Designing a minibinder against SarZ

The target is SarZ, a bacterial helix-turn-helix transcriptional regulator. The site is a mostly helical surface near its N-terminus, with aromatic, aliphatic and charged side chains.

Target sequence: MNRKYIEDFYKRVEEENSRKIYSLFLPMLLLTKQTYYNGESHYKENYDLLNSEVDVLAALYFNSEDHTLSPTELYSAIIFSSGGMTKVLKKLEERKLIKRISCQKDKRKVLVSLTKDGEEVVLSCVETTAKRLEDVYSILDEKERVFLKDILKKLIFSNL

Starting binder, 69 residues: SKKKKARRKAKKARREAKSMSKKELQDAILDLMDEFFANGGFFAKDEDAQELTQDIFDVIYDLLDIALR

Here is the predicted structure of the unmutated complex.
Amino acid sequence: MNRKYIEDFYKRVEEENSRKIYSLFLPMLLLTKQTYYNGESHYKENYDLLNSEVDVLAALYFNSEDHTLSPTELYSAIIFSSGGMTKVLKKLEERKLIKRISCQKDKRKVLVSLTKDGEEVVLSCVETTAKRLEDVYSILDEKERVFLKDILKKLIFSNL
Amino acid sequence: SKKKKARRKAKKARREAKSMSKKELQDAILDLMDEFFANGGFFAKDEDAQELTQDIFDVIYDLLDIALR
Repeated sequence: MNRKYIEDFYKRVEEENSRKIYSLFLPMLLLTKQTYYNGESHYKENYDLLNSEVDVLAALYFNSEDHTLSPTELYSAIIFSSGGMTKVLKKLEERKLIKRISCQKDKRKVLVSLTKDGEEVVLSCVETTAKRLEDVYSILDEKERVFLKDILKKLIFSNL
Repeated sequence: SKKKKARRKAKKARREAKSMSKKELQDAILDLMDEFFANGGFFAKDEDAQELTQDIFDVIYDLLDIALR
């Protein structure tokens, strides 16, 4: 059902010259939906977390050896930023997935750190995400993966 | 105005999405893509245009979610 619907969508896009560029845009939208937006339902069902909340946990885990960042560092580490970070942090703290600690060098500064439960949650989310990404890319052989990586990097770094 | 028309289209599409056929959803998504790029797309220069293109982008995903369900 969806395969034919998407094929018809591409056909319509290619039939009108002013819309032909959408043949590059549509697959980006569909892949982002499949890899990022569809994954949120799994986080909601298993952890009662949204993508924005999991993104915070992942930023703490991957950007610091002690899983601790200042709020400024945390905001800089978020790739898929959305508004409402104060609300996100409040929920994560209430869930005891993060905690606030004093900076040793400046006790007025408060840092954000993963708890043990927060580490367990983010590692589970990462494992699930890795499986989803592998499913998406599994149809590509090694040459295709290298080519795709090179093209995506070219596009990203040209627009920074 | 151009921005006002785009906002109306986005609002109408979001409101009516659940009653649209799959073909009507394709039409609406294509029309919203036209509006997205006509108002600057990813490269919108002012805050009002950026808010508009972000809203259109979100509506496109809402429609895709319904169409591919």

None of these binders has been made or assayed, so all structures and outcomes are computed. Each variant is built from, and compared with, the best design so far, called the reference.

1. What does D55E do in the binder's third helix? Prediction: affinity is essentially unchanged. Neither acid makes a lasting contact with the target, and the starting design remains the reference.

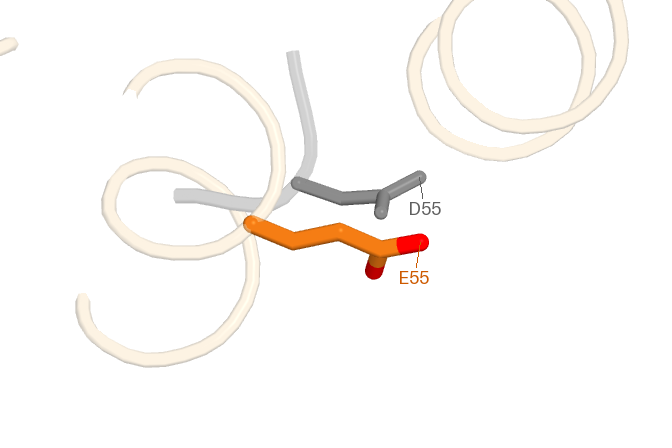
D55E, with the old side chain gray and the new one orange; target residues, blue in other close-ups, are too distant to appear. Here and below, any dashes link polar atoms that lie close in one sampled model; a bond that most other predictions lack is treated as absent in the text.

2. What about K23Q in the second helix with Q54G in the third? Prediction: the effect is neutral, and neither is kept. Binder position 23 only grazes target R12 as lysine or glutamine, while position 54 has no steady partner before or after.

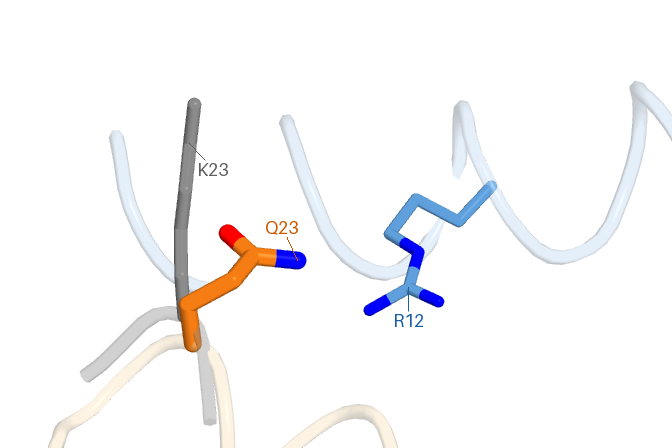
K23Q beside target R12.

3. How does the binder respond to F36R in the second helix and L64T in the third? Prediction: affinity is far lower. Binder F36 rests on target F25, and binder L64 on target K33, but the variant cannot be placed reliably. Lost hydrophobic packing is a plausible cause, though neither substitution can be singled out.

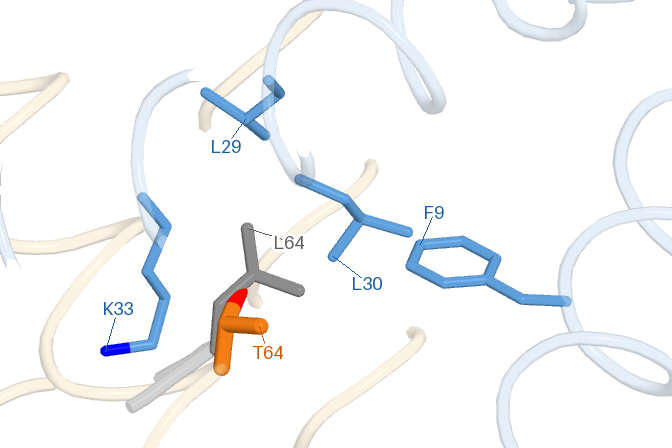
L64T with target F9, L29, L30 and K33.

4. What follows from F57L and I60M, both in the third helix? Prediction: affinity is higher, and this variant becomes the reference. Leucine largely gives up the phenylalanine's contacts with target F25 and L29. Methionine reaches target F25, whereas isoleucine only brushes target L29. Binder L64 also gains target L30, while binder Y61 loses its hydrogen bond to the target L29 backbone. The pair may fit this hydrophobic patch better, and the credit cannot be divided.

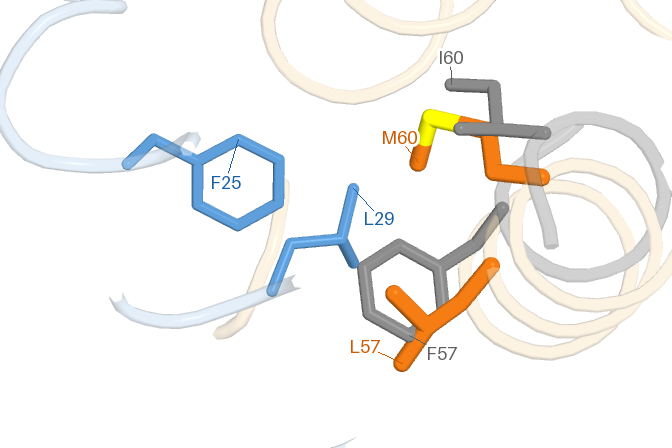
F57L and I60M beside target F25 and L29.

5. What happens with L64E? Prediction: the effect is strongly negative. Leucine lies against target L29, L30 and K33, which glutamate hardly reaches, and binder K22, L30 and L68 each lose a contact. A carboxylate probably suits this largely nonpolar spot poorly, despite the nearby lysine.

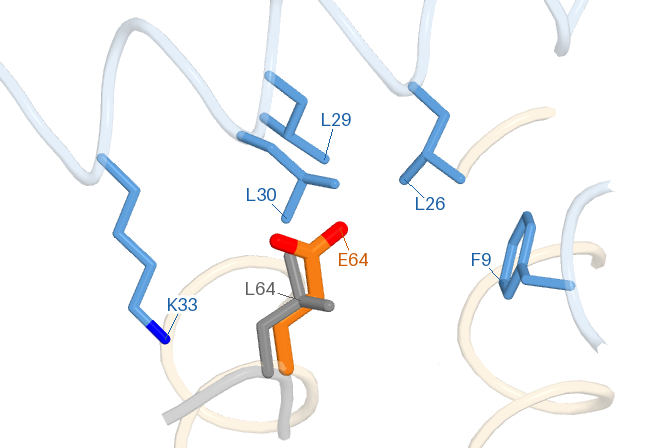
L64E among target F9, L26, L29, L30 and K33.

6. How does D34M fare in the second helix? Prediction: affinity is lower. Aspartate forms a salt bridge with target R19 and hydrogen bonds with target Y22, while methionine merely leans on both. Those polar bonds seem to be worth more than the new packing and the contacts gained elsewhere.

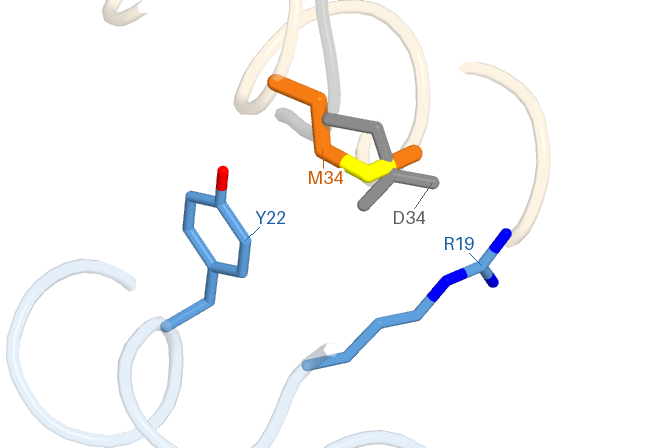
D34M beside target R19 and Y22.

7. What if Q26L in the second helix accompanies M60V? Prediction: a large negative effect. Leucine stays against target Y5, F9 and R12 and adds target D8, but lacks glutamine's hydrogen bond to that arginine. Valine gives up methionine's contact with target F25, and binder L64 loses target L29 and K33. Either substitution could be responsible.

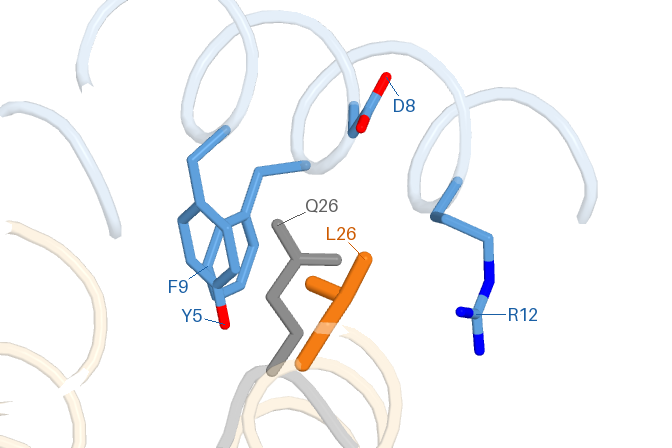
Q26L with target Y5, D8, F9 and R12.

8. What comes of F36W with L68S, near the binder's C-terminus? Prediction: the variant has lower affinity. Tryptophan preserves the contact with target F25. Serine, however, trades leucine's packing against target N2, Y5, I6 and K33, and a backbone hydrogen bond, for contact with target M1. That loss may explain the result, but the larger ring could also contribute.

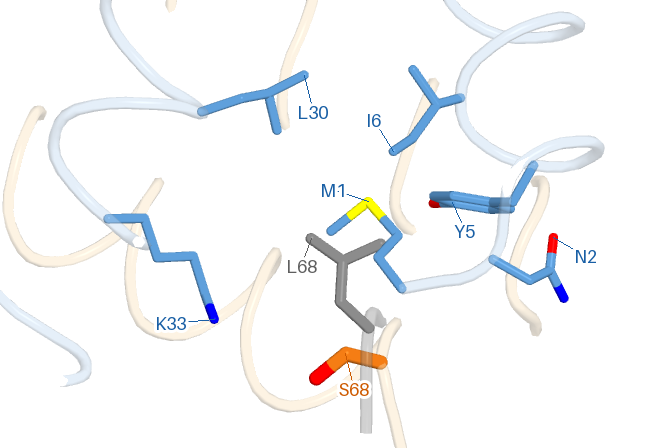
L68S with target M1, N2, Y5, I6, L30 and K33.

9. What does Y61F do in the third helix? Prediction: the effect is positive, and Y61F joins F57L and I60M in the reference. Both rings contact target L29, T32, K33 and Y37. Nearby, binder M60 gains packing with target L29, binder D65 with target K33, and binder D62 forms a hydrogen bond to target Y37. With the tyrosine's hydrogen bond already gone, removing its hydroxyl may cost little and let the helix settle.

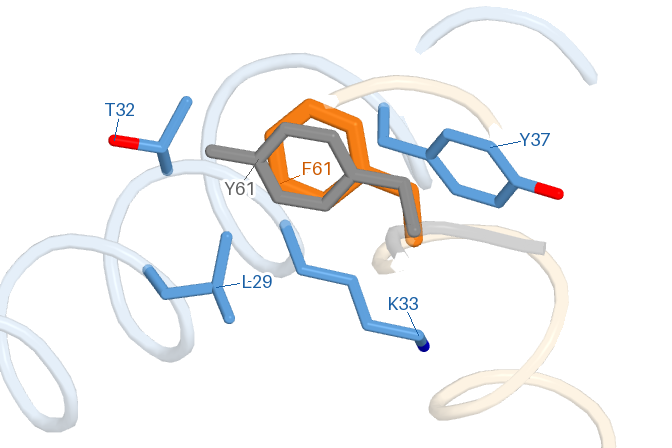
Y61F among target L29, T32, K33 and Y37.

10. How about F36V alone? Prediction: affinity is lower than the reference's. Phenylalanine meets target F25, whereas valine has no lasting target contact, probably because it is too short to reach the ring.

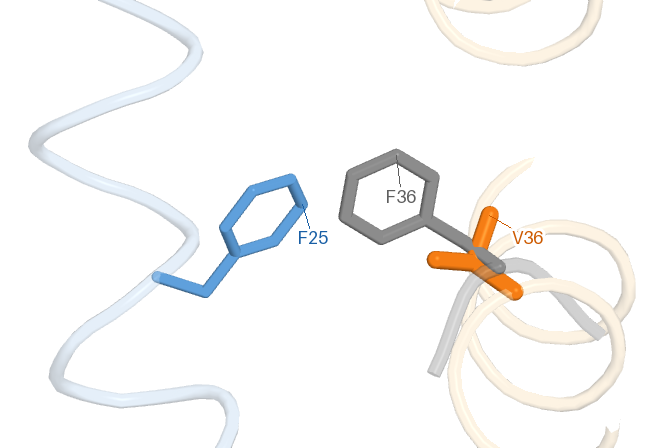
F36V beside target F25.

11. And Q26L by itself? Prediction: much lower affinity. Glutamine lies against target Y5, F9 and R12, hydrogen bonding to the tyrosine's backbone and to the arginine. The leucine variant yields no dependable binding arrangement. Both variants carrying Q26L fare badly, suggesting that the amide's bonds help position this helix.

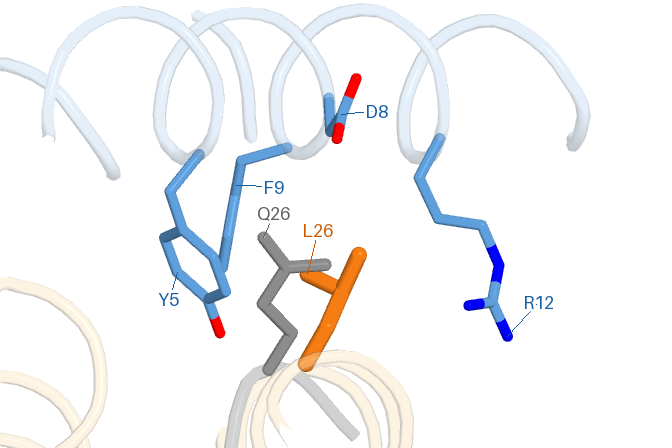
Q26L near target Y5, D8, F9 and R12.

12. What do K23V and the third-helix substitution D62L do together? Prediction: their effect is negative. Valine removes a positive charge near target R12 but makes little contact, and leucine cannot replace aspartate's hydrogen bond to target Y37. The lost bond may outweigh any relief of repulsion, although the substitutions are not separated.

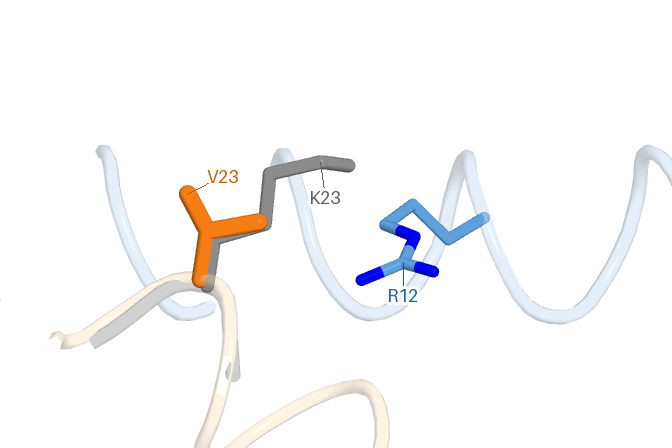
K23V beside target R12.

13. Where does K23E lead when paired with F43T in the binder's loop? Prediction: to lower affinity. Glutamate gains a backbone hydrogen bond with target R12, but no salt bridge. Threonine retains little of phenylalanine's contact with target N159, and binder D62 and D65 lose their hold on target Y37. These losses plausibly exceed the benefit of reversing the charge.

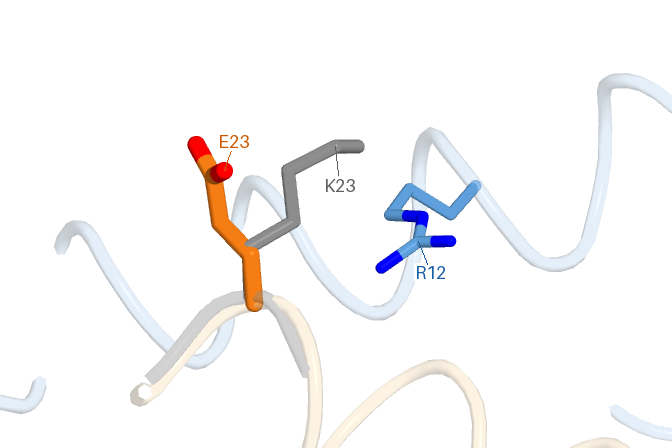
K23E beside target R12.

14. What results from I29L in the second helix with L64Y? Prediction: the effect is sharply negative. Binder position 29 meets target F9 either way. Tyrosine adds target Y5, F9 and L26 to the contacts at position 64, but the binder shifts, losing hydrogen bonds to target Y5 and Y37 and its M60 contact with target F25. The ring may be too bulky, though I29L could share the blame.

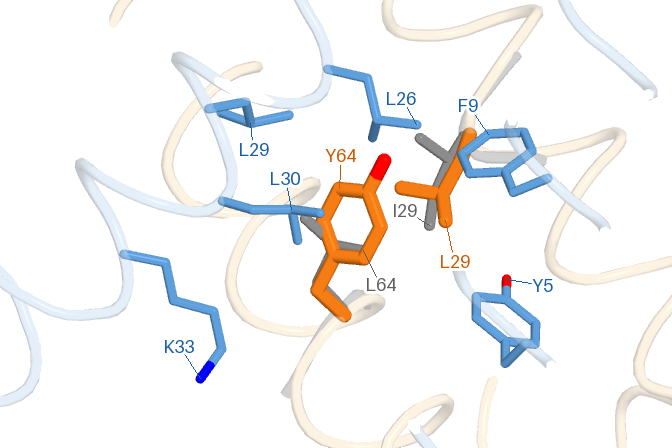
L64Y and I29L with target Y5, F9, L26, L29, L30 and K33.

15. How does K22Y in the second helix combine with D62I? Prediction: affinity is far lower. Tyrosine keeps lysine's packing and backbone hydrogen bond with target Y5. Isoleucine forfeits the bond to target Y37, and binder L68 lets go of target N2. These losses may contribute, but do not clearly explain so large a drop.

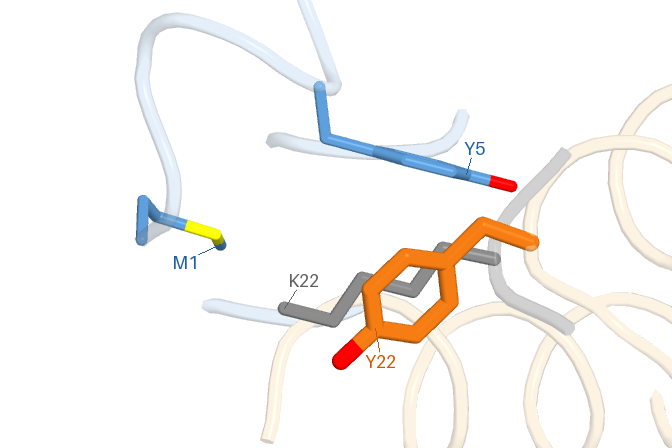
K22Y beside target M1 and Y5.

16. What of F37Y in the second helix with F61Q? Prediction: the pair has a negative effect. Either ring at binder position 37 meets target Y22 and F25. Glutamine bonds to the target L29 backbone but loses target T32. Binder D58 replaces D62 in bonding to target Y37, and binder D65 loses packing with target K33 and Y37. A ring at position 61 may support its neighbours better, but the added hydroxyl at 37 could also matter.

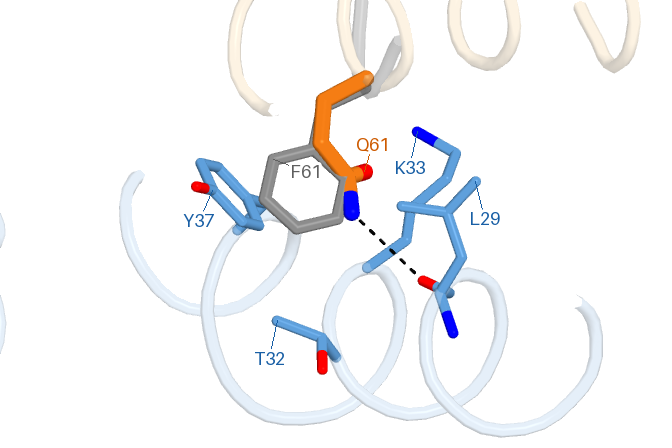
F61Q among target L29, T32, K33 and Y37.

The best design carries F57L, I60M and Y61F. Its interface is modelled with confidence, and its predicted affinity is far higher than the starting binder's.

Final binder: SKKKKARRKAKKARREAKSMSKKELQDAILDLMDEFFANGGFFAKDEDAQELTQDILDVMFDLLDIALR

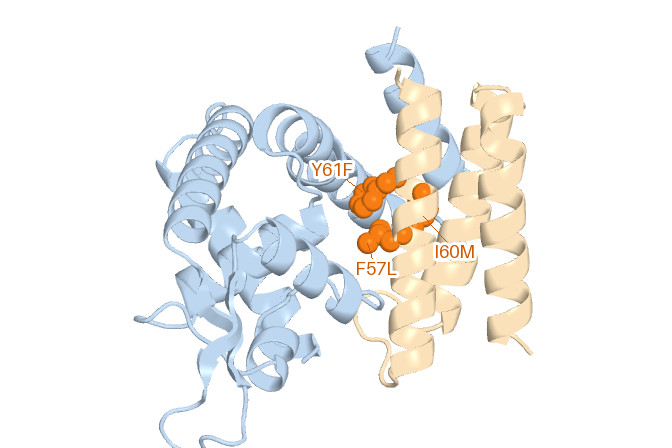
The final complex, with the target pale blue, the binder pale orange and the substituted side chains as orange spheres.

What, then, does SarZ want from a binder? Along the second helix, the predictions favor polar partners for the target's arginines: glutamine at 26 for target R12, and aspartate at 34 for target R19 and Y22. Binder D27 and D31 add salt bridges, though no variant probes them. Binder F36, F37 and F42 gather around target F25, and position 36 appears to need the reach of a ring.

Along the third helix, the predictions favor leucine at 57 paired with methionine at 60, phenylalanine at 61 and leucine at 64, all near target L29. Paired substitutions give weaker support for keeping binder D62, L68 and the loop's F43. The changes to avoid are hydrophobic replacements at 26 and 34, a short side chain at 36, and an acid, or probably a bulky ring, at 64.